The target is an EthD domain-containing protein from Apiospora, or possibly just one domain of it. The site is a mostly helical surface with adjoining loops and a stretch of strand, and the binder is an antibody Fv.

Target sequence: MPAVAFAAYPKGAQMNLEYYQTKHVPWVFGLWQPYAKAYRLLQGGADSPYEVIIEIDLDHADDLAKANAQLTPEQAQAMQDDLANYSQKPPVFWVTDVVKTGSNSSTA

Starting Fv: VH: EVQLVQSGAEVKKPGESLKISCKGSGYDFVEYFLAWVRQMPGKGLEWMGMILALYLFLRYSPSFQGQVTISADKSITTAYLQWSSLKASDTAMYYCARLVLSKNEKRSYWGQGTLVTVSS VL: DIVMTQTPLSSPVTLGQPASISCRSSQSLLNSSGNNALSWLQQRPGQPPRLLIYKASNRASGVPDRFSGSGAGTDFTLKISRVEAEDVGVYYCMQTVQFPLTFGGGTKVEIK

Predicted complex (target, then binder):
């Protein structure tokens, strides 16, 4: 069953979004290959409880554990340490199953 | 004043379940790895695995994979080590710890230990 | 898995004399950042372990100058320049270059 991993950074995180999207995200996405399939980086509006959300597509919910199992201790620590370079607050992080997908089949 | 406070000693019989805890305080719990280390009576140290709530990182030593469950509850800053069916060979002291890996941290932090005794 | 071999297994030492503990790894402990990911831990009787040395040669906070670490690659040494009564205990090396994290078998330091 396809899955999505979420990292959601609360309001007040004061994200360095350029660093996050050009340095942190490509690096972690690369470390998580082949399990991380795609991502969507979302910026929250005024009504959002989160400043930034990233969605990471997985083939299975267990794939995040497999992706992390590939890391060395140095890489695992470096991923954690990089938070201070782009955010004042840690994200909330979770994984969900994709139970249904809909689209407009009239896509030109 | 980082502190790791573990649950109290346990006396159990083979086949029983058990969940022991390690409560962290004085730091941002989700931002640091927390390891479990076993020390069998009169023996050395064995790394069992570790957890980081950030990125849902969970890693087991191959020797303990499938033998124990490591988990955490972020809302109460507590990590757990759990057995579904204890064996006499599980008799040991169990420590939780914040180990120094590659970060510029100059100190490790260890819980006081939880003695688990499994006997008929 | 990286096997960590400590020698000696037991080191009885006269108070005020030096002690030297060896740790050999089955693979290099040099990580991609150029650091030797080797720590030394001390476990006093009845106490949890504590960190003495990290990155092979750096003293942890609060560790006396009489403790020093040296070595690189696969061969590492912990030295106590002048053993004091409070140094009695078991010393472990630990590698953090790859998972699983592994410890040496321990070296017991005791006063003779």
């Amino acid at each position: 069953m396809p899955a999505v991993a979420f990292a959601a950074y609360p309001k007040g995180a004061q994200m360095n979004l350029e660093y996050y999207q050009t340095k942190h995200v490509p690096w972690v996405f690369g470390l998580w290959q082949p399990y991380a399939k795609a991502y969507r980086l979302l910026q929250g509006g005024a009504d959002s409880p989160y400043e930034v959300i990233i969605e990471i597509d997985l083939d299975h919910a267990d794939d995040l554990a497999k992706a992390n199992a590939q890391l060395t201790p140095e890489q695992a620590q470096a991923m954690q340490d990089d938070l201070a370079n782009y955010s004042q607050k840690p994200p909330v992080f979770w994984v969900t199953d994709v139970v249904k997908t809909g689209s407009n089949s009239s896509t030109a | 004043e980082v502190q790791l406070v573990q649950s109290g000693a346990e006396v159990k019989k083979p086949g029983e379940s058990l969940k022991i805890s390690c409560k962290g305080s004085g730091y941002d719990f989700v931002e640091y790895f927390l390891a479990w280390v076993r020390q069998m009576p009169g023996k050395g140290l064995e790394w069992m695995g570790m957890i980081l709530a950030l990125y849902l990182f969970l890693r087991y030593s191959p020797s303990f994979q499938g033998q124990v469950t490591i988990s955490a509850d972020k809302s109460i800053t507590t990590a757990y080590l759990q057995w579904s069916s204890l064996k006499a060979s599980d008799t040991a002291m169990y420590y939780c710890a914040r180990l120094v890996l590659s970060k510029n941290e100059k100190r490790s932090y260890w819980g006081q230990g939880t003695l688990v005794t499994v006997s008929s | 898995d990286i096997v960590m071999t400590q020698t000696p297994l037991s080191s009885p030492v006269t108070l005020g004399q030096p002690a030297s503990i060896s740790c050999r790894s089955s693979q290099s402990l040099l990580n991609s950042s150029g650091n030797n990911a080797l720590s030394w831990l001390q476990q006093r009787p009845g106490q949890p372990p504590r960190l003495l040395i990290y990155k092979a040669s750096n003293r942890a906070s609060g560790v006396p100058d009489r403790f020093s670490g040296s070595g690189a690659g696969t061969d590492f040494t912990l030295k106590i320049s002048r053993v004091e009564a409070e140094d009695v205990g078991v010393y472990y090396c630990m590698q953090t270059v790859q998972f699983p994290l592994t410890f040496g078998g321990g070296t017991k330091v005791e006063i003779k």

All structures and outcomes here come from computation, not from experiment. Numbering runs sequentially along each chain, with no antibody scheme applied. Binder residues carry VH or VL, and unprefixed residues belong to the target. Each mutant is made from, and compared with, the best design so far, which I call the baseline.

The first mutant combines VH L56H and VH S102V. The CDR-H2 leucine rests against L64, F93 and W94, and the CDR-H3 serine against Q77. Compared with the baseline, the pair produces equivalent predicted binding. The histidine keeps only F93, adding a hydrogen bond to its backbone, while the valine reaches E74 as well as Q77. The gains may offset the lost hydrophobic contact. Neither replacement is kept.

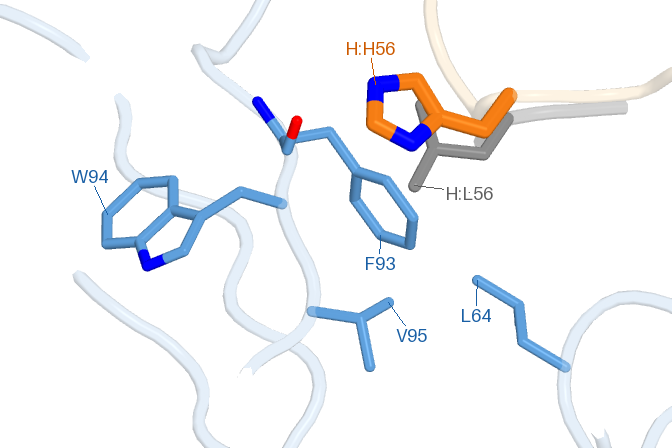
VH L56H beside L64, F93, W94 and V95, with the old side chain gray, the new one orange and target residues blue. These views use one predicted model apiece and draw its polar contacts as dashes; the discussion ignores those that don't recur across predictions.

VH E31V replaces a CDR-H1 glutamate that touches L83 and has a backbone hydrogen bond to Q80. This binder is expected to hold the target more avidly than the baseline. The valine makes its backbone bond to Q77 instead, VH L101 meets P73, and VL N31 hydrogen-bonds to E74, although CDR-H2 loses some contact. Removing a negative charge near a surface bearing E74 and D81 plausibly helps. This becomes the baseline.

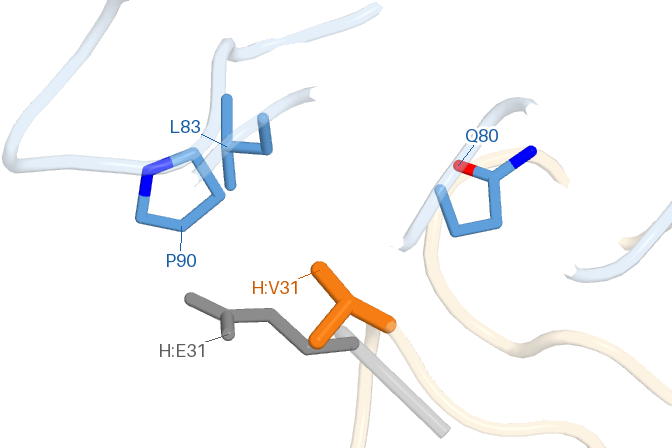
VH E31V with Q80, L83 and P90.

Next door, VH Y32F takes the hydroxyl off a tyrosine that only grazes Q77 and D81. Assessed in the model, the mutant performs like the baseline. Phenylalanine is just as peripheral, which suggests the hydroxyl does little at the interface. The tyrosine stays.

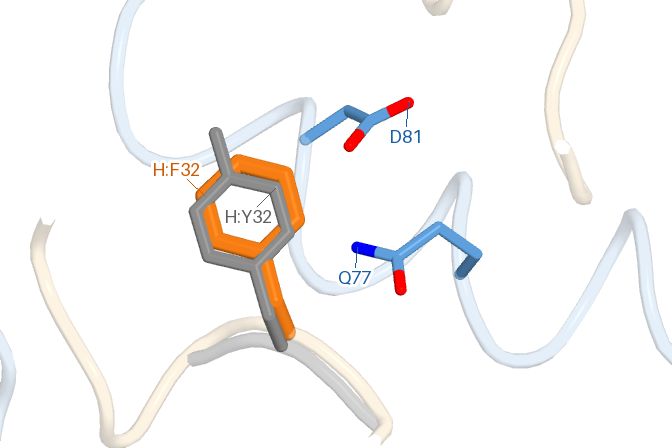
VH Y32F near Q77 and D81.

VH K103R changes a CDR-H3 lysine that lies at the fringe of E74. In this variant, the modelled bond with the target is about as strong as in the baseline. Arginine lies along Q77 and forms a salt bridge with D81, but the hydrogen bonds from VH S102 to D81 and from VH V31 to Q77 disappear. The salt bridge seems to substitute for existing interactions, and the replacement is not kept.

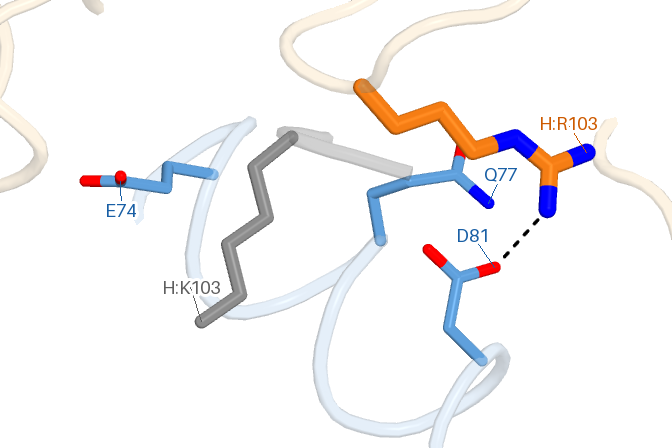
VH K103R with E74, Q77 and D81.

VH L52H comes together with VL Q98Y. The CDR-H2 leucine leans on Q80, and the CDR-L3 glutamine hardly reaches P73. As a variant of the baseline, this is predicted to be a weaker binder. Histidine hydrogen-bonds to Q80 and tyrosine meets T72, yet the bonds from VH V31 to Q77 and from VL N31 to E74 are lost. Partly burying a polar ring may cost more than it returns, but either replacement could be responsible. Both are dropped.

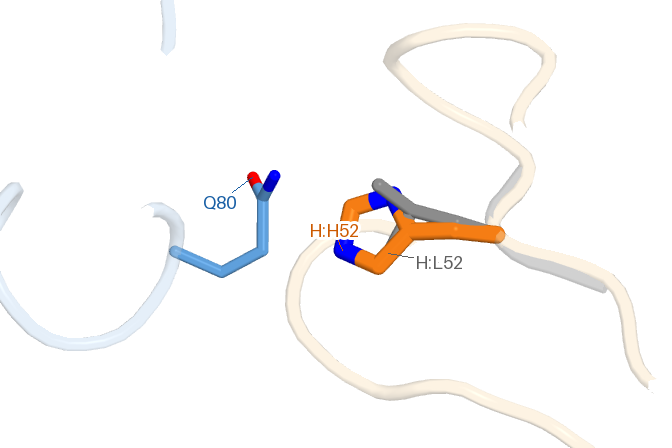
VH L52H next to Q80.

VH V30L and VH L54V exchange aliphatic sizes at positions that touch P90 and P91, respectively. Against the baseline, they give much the same computed binding. The new leucine nearly loses P90, while the new valine covers both prolines, so the contact appears simply to be redistributed. The baseline is unchanged.

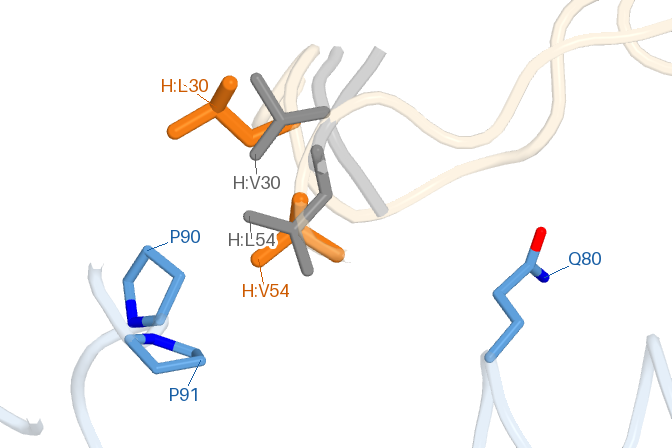
VH L54V and VH V30L with Q80, P90 and P91.

The next mutant pairs VH F33L with VH S102Q. The CDR-H1 phenylalanine covers A76 and Q77, with a backbone bond to the latter, and the serine touches Q77 and hydrogen-bonds to D81. By prediction, this binder should attach less avidly than the baseline. Leucine retains only A76, and glutamine keeps the D81 bond but leaves Q77, as does VH L101. Thinner coverage of Q77 is a likely cause, though the two replacements cannot be separated. Neither goes forward.

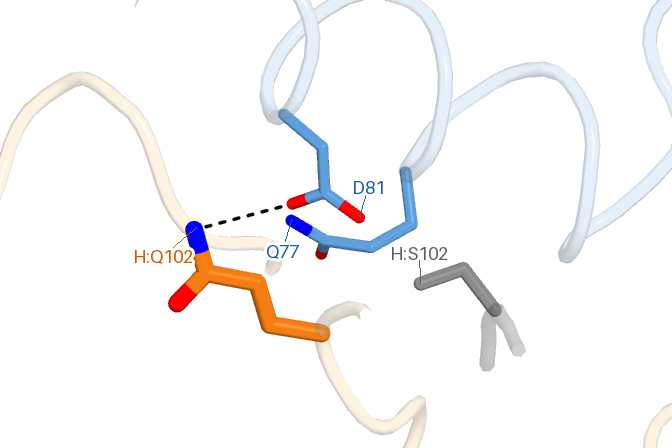
VH S102Q with Q77 and D81, the old binder superimposed on the new pose.

VH L52N puts a small amide in place of the leucine against Q80. On computed assessment, it performs like the baseline. Asparagine still touches Q80, and VH V31 now does too, so this position apparently need not be hydrophobic. The leucine is retained.

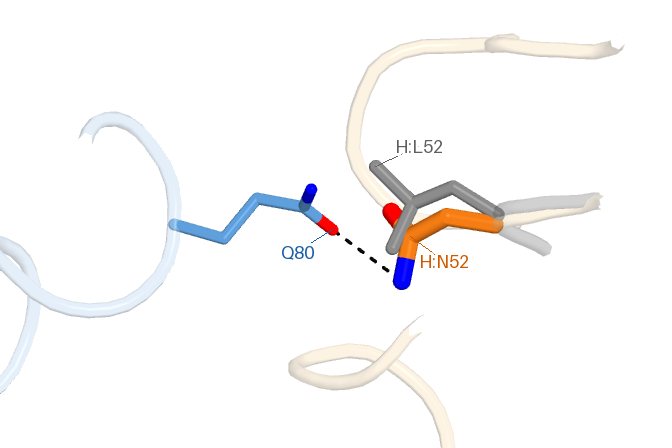
VH L52N beside Q80.

VL L101R introduces a charge where a CDR-L3 leucine sits against P73. In this variant, the association with the target is predicted to be weaker than in the baseline. Arginine scarcely reaches the proline, and VH L101 loses it as well, while VH V31 and VH F33 pick up Q80. A proline ring offers a charged group no partner, which probably makes arginine a poor match. It is discarded.

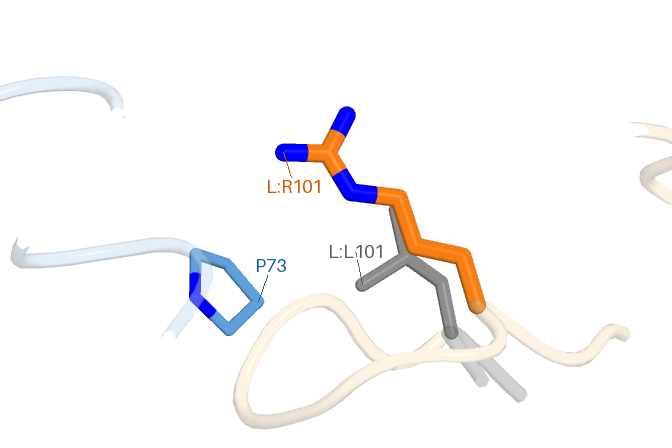
VL L101R near P73.

VL L101F changes that same leucine on P73, this time alongside VL S32K, at a CDR-L1 serine in marginal contact with E74. As a variant of the baseline, the mutant is a stronger predicted binder. Phenylalanine lies against P73, and the lysine makes a backbone hydrogen bond to E74, with no salt bridge seen. CDR-H1 picks up Q80 here too, but it also did so with the arginine, so that shift alone is unlikely to explain the gain. An aromatic face suits proline, and the E74 bond may also contribute. Both replacements enter the baseline.

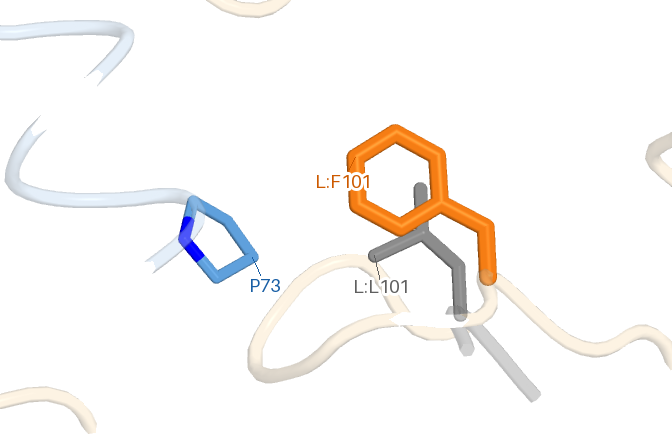
VL L101F against P73.

VH Y55F is then combined with VL K32T. The CDR-H2 tyrosine sits among W32, N68, M79 and F93, with a backbone bond to N68 and a hydrogen bond to the A76 backbone. The lysine has only its backbone bond to E74. Compared with the baseline, the pair produces tighter modelled binding. Phenylalanine gives up W32 and the bond to A76, but rests on that alanine and keeps the other contacts. Threonine preserves the backbone bond to E74 and adds one from its side chain. A plain ring may suit the largely nonpolar pocket, and a short hydroxyl the carboxylate, but neither is tested alone. Both are carried forward.

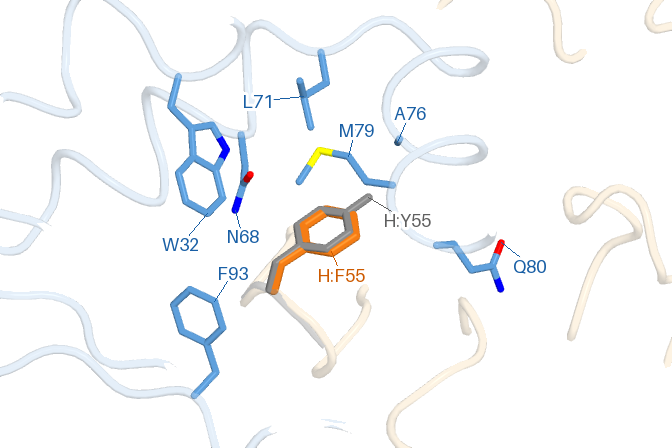
VH Y55F among W32, N68, L71, A76, M79, Q80 and F93.

VH L56N and VH S102N bring in two amides. The leucine spans L64, F93 and W94 and has a backbone bond to N68, while the serine hydrogen-bonds to D81. This mutant is expected to bind less avidly than the baseline. VH N56 loses W94, VH N102 loses the D81 bond, and VH F55 comes away from F93. Reduced hydrophobic cover on the strand and the missing polar bond could each matter. The baseline stands.

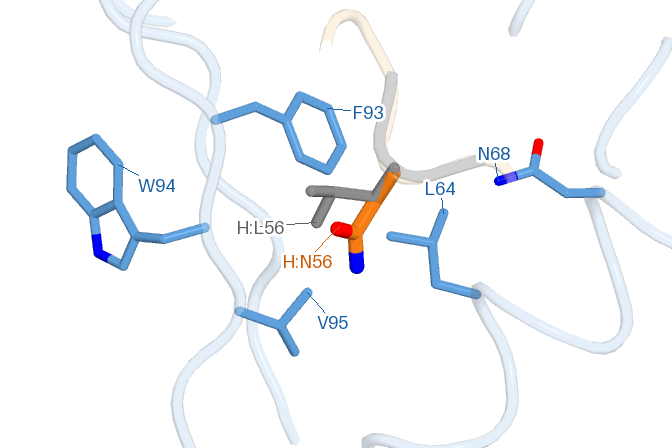
VH L56N with L64, N68, F93, W94 and V95.

VH L54P replaces the CDR-H2 leucine that now lies across L83, P90 and P91. Assessed computationally, it underperforms the baseline by a wide margin. Proline merely brushes F93, and the neighboring VH F55 loses its hold on N68, A76 and M79. Since valine was tolerated here in an earlier pair, shortening alone seems an insufficient explanation. More likely, proline's constrained backbone distorts the loop. It is rejected.

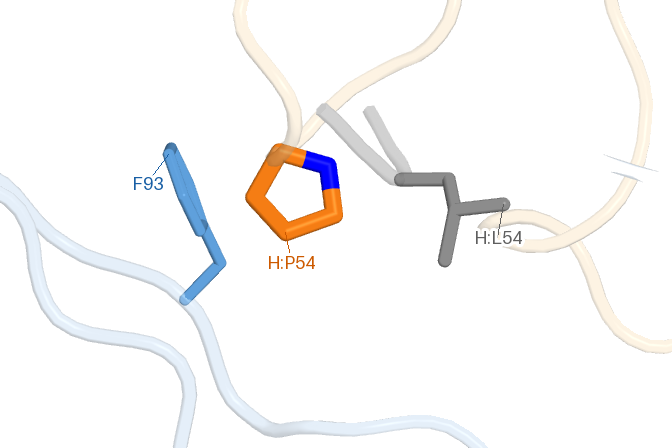
VH L54P near F93, the old binder superimposed on the new pose.

VH R59W is paired with VH K103R. The CDR-H2 arginine hydrogen-bonds to the backbones of A69 and L71, and the lysine now rests on D81 with a backbone bond to it. In this variant, the predicted bond with the target is weaker than in the baseline. Tryptophan instead touches N68 and A76 and bonds to the N68 backbone, while VH R103 meets Q77 and forms a salt bridge with D81. The pose shifts, and VH V30 and VH V31 leave P90. VH K103R alone was neutral on an earlier baseline, so suspicion falls mainly on the tryptophan. Neither is kept.

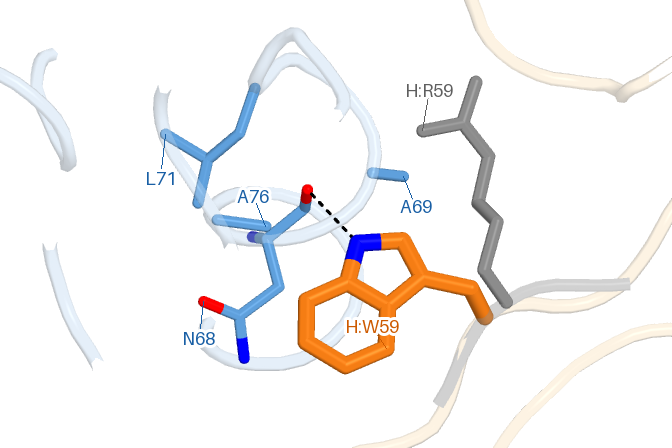
VH R59W with N68, A69, L71 and A76.

VH S102K places a lysine where serine hydrogen-bonds to D81. As a variant of the baseline, it is modelled as an about equally effective binder. Lysine settles against Q80 without pairing with D81, and VH V100 gains Q77, perhaps making up for the lost bond. The serine stays.

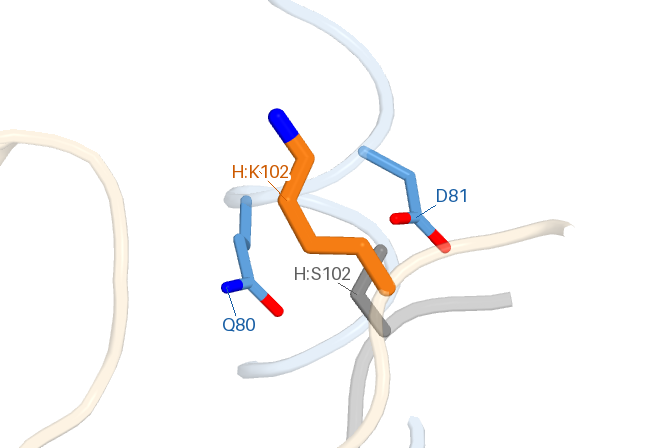
VH S102K with Q80 and D81.

The best design overall carries VH E31V, VH Y55F, VL S32T and VL L101F. It is predicted to bind far better than the starting Fv, and its interface is modelled with confidence.

Final Fv: VH: EVQLVQSGAEVKKPGESLKISCKGSGYDFVVYFLAWVRQMPGKGLEWMGMILALFLFLRYSPSFQGQVTISADKSITTAYLQWSSLKASDTAMYYCARLVLSKNEKRSYWGQGTLVTVSS VL: DIVMTQTPLSSPVTLGQPASISCRSSQSLLNTSGNNALSWLQQRPGQPPRLLIYKASNRASGVPDRFSGSGAGTDFTLKISRVEAEDVGVYYCMQTVQFPFTFGGGTKVEIK

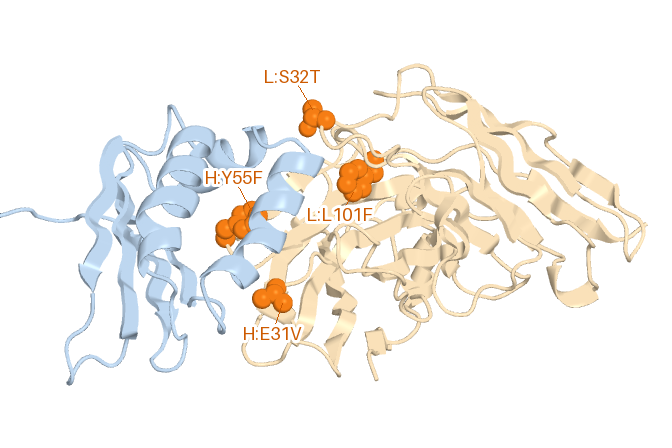
The whole final complex, with the target pale blue, the binder pale orange and side chains that differ from the start as orange spheres.

For this target, the predictions favor a hydrophobic CDR-H2 at the heart of the interface. VH L54 covers L83, P90 and P91, VH F55 sits by M79 and F93, VH L56 spans L64, F93 and W94, and VH F57 meets N68, L71 and A76. Beside them, VH R59 donates hydrogen bonds to the target backbone. The models also favor valine over glutamate at VH 31 and, on the evidence of paired replacements, aromatic rings at VH 33 and VL 101. Small hydroxyl side chains suit the target's acids, with VL T32 and VL S33 on E74 and VH S102 on D81, although that last position tolerates alternatives.

They argue against proline at VH 54 and arginine at VL 101, and more tentatively against tryptophan at VH 59 or asparagine at VH 56. An added salt bridge to D81 brings no predicted gain, so judge each new polar contact together with whatever it displaces.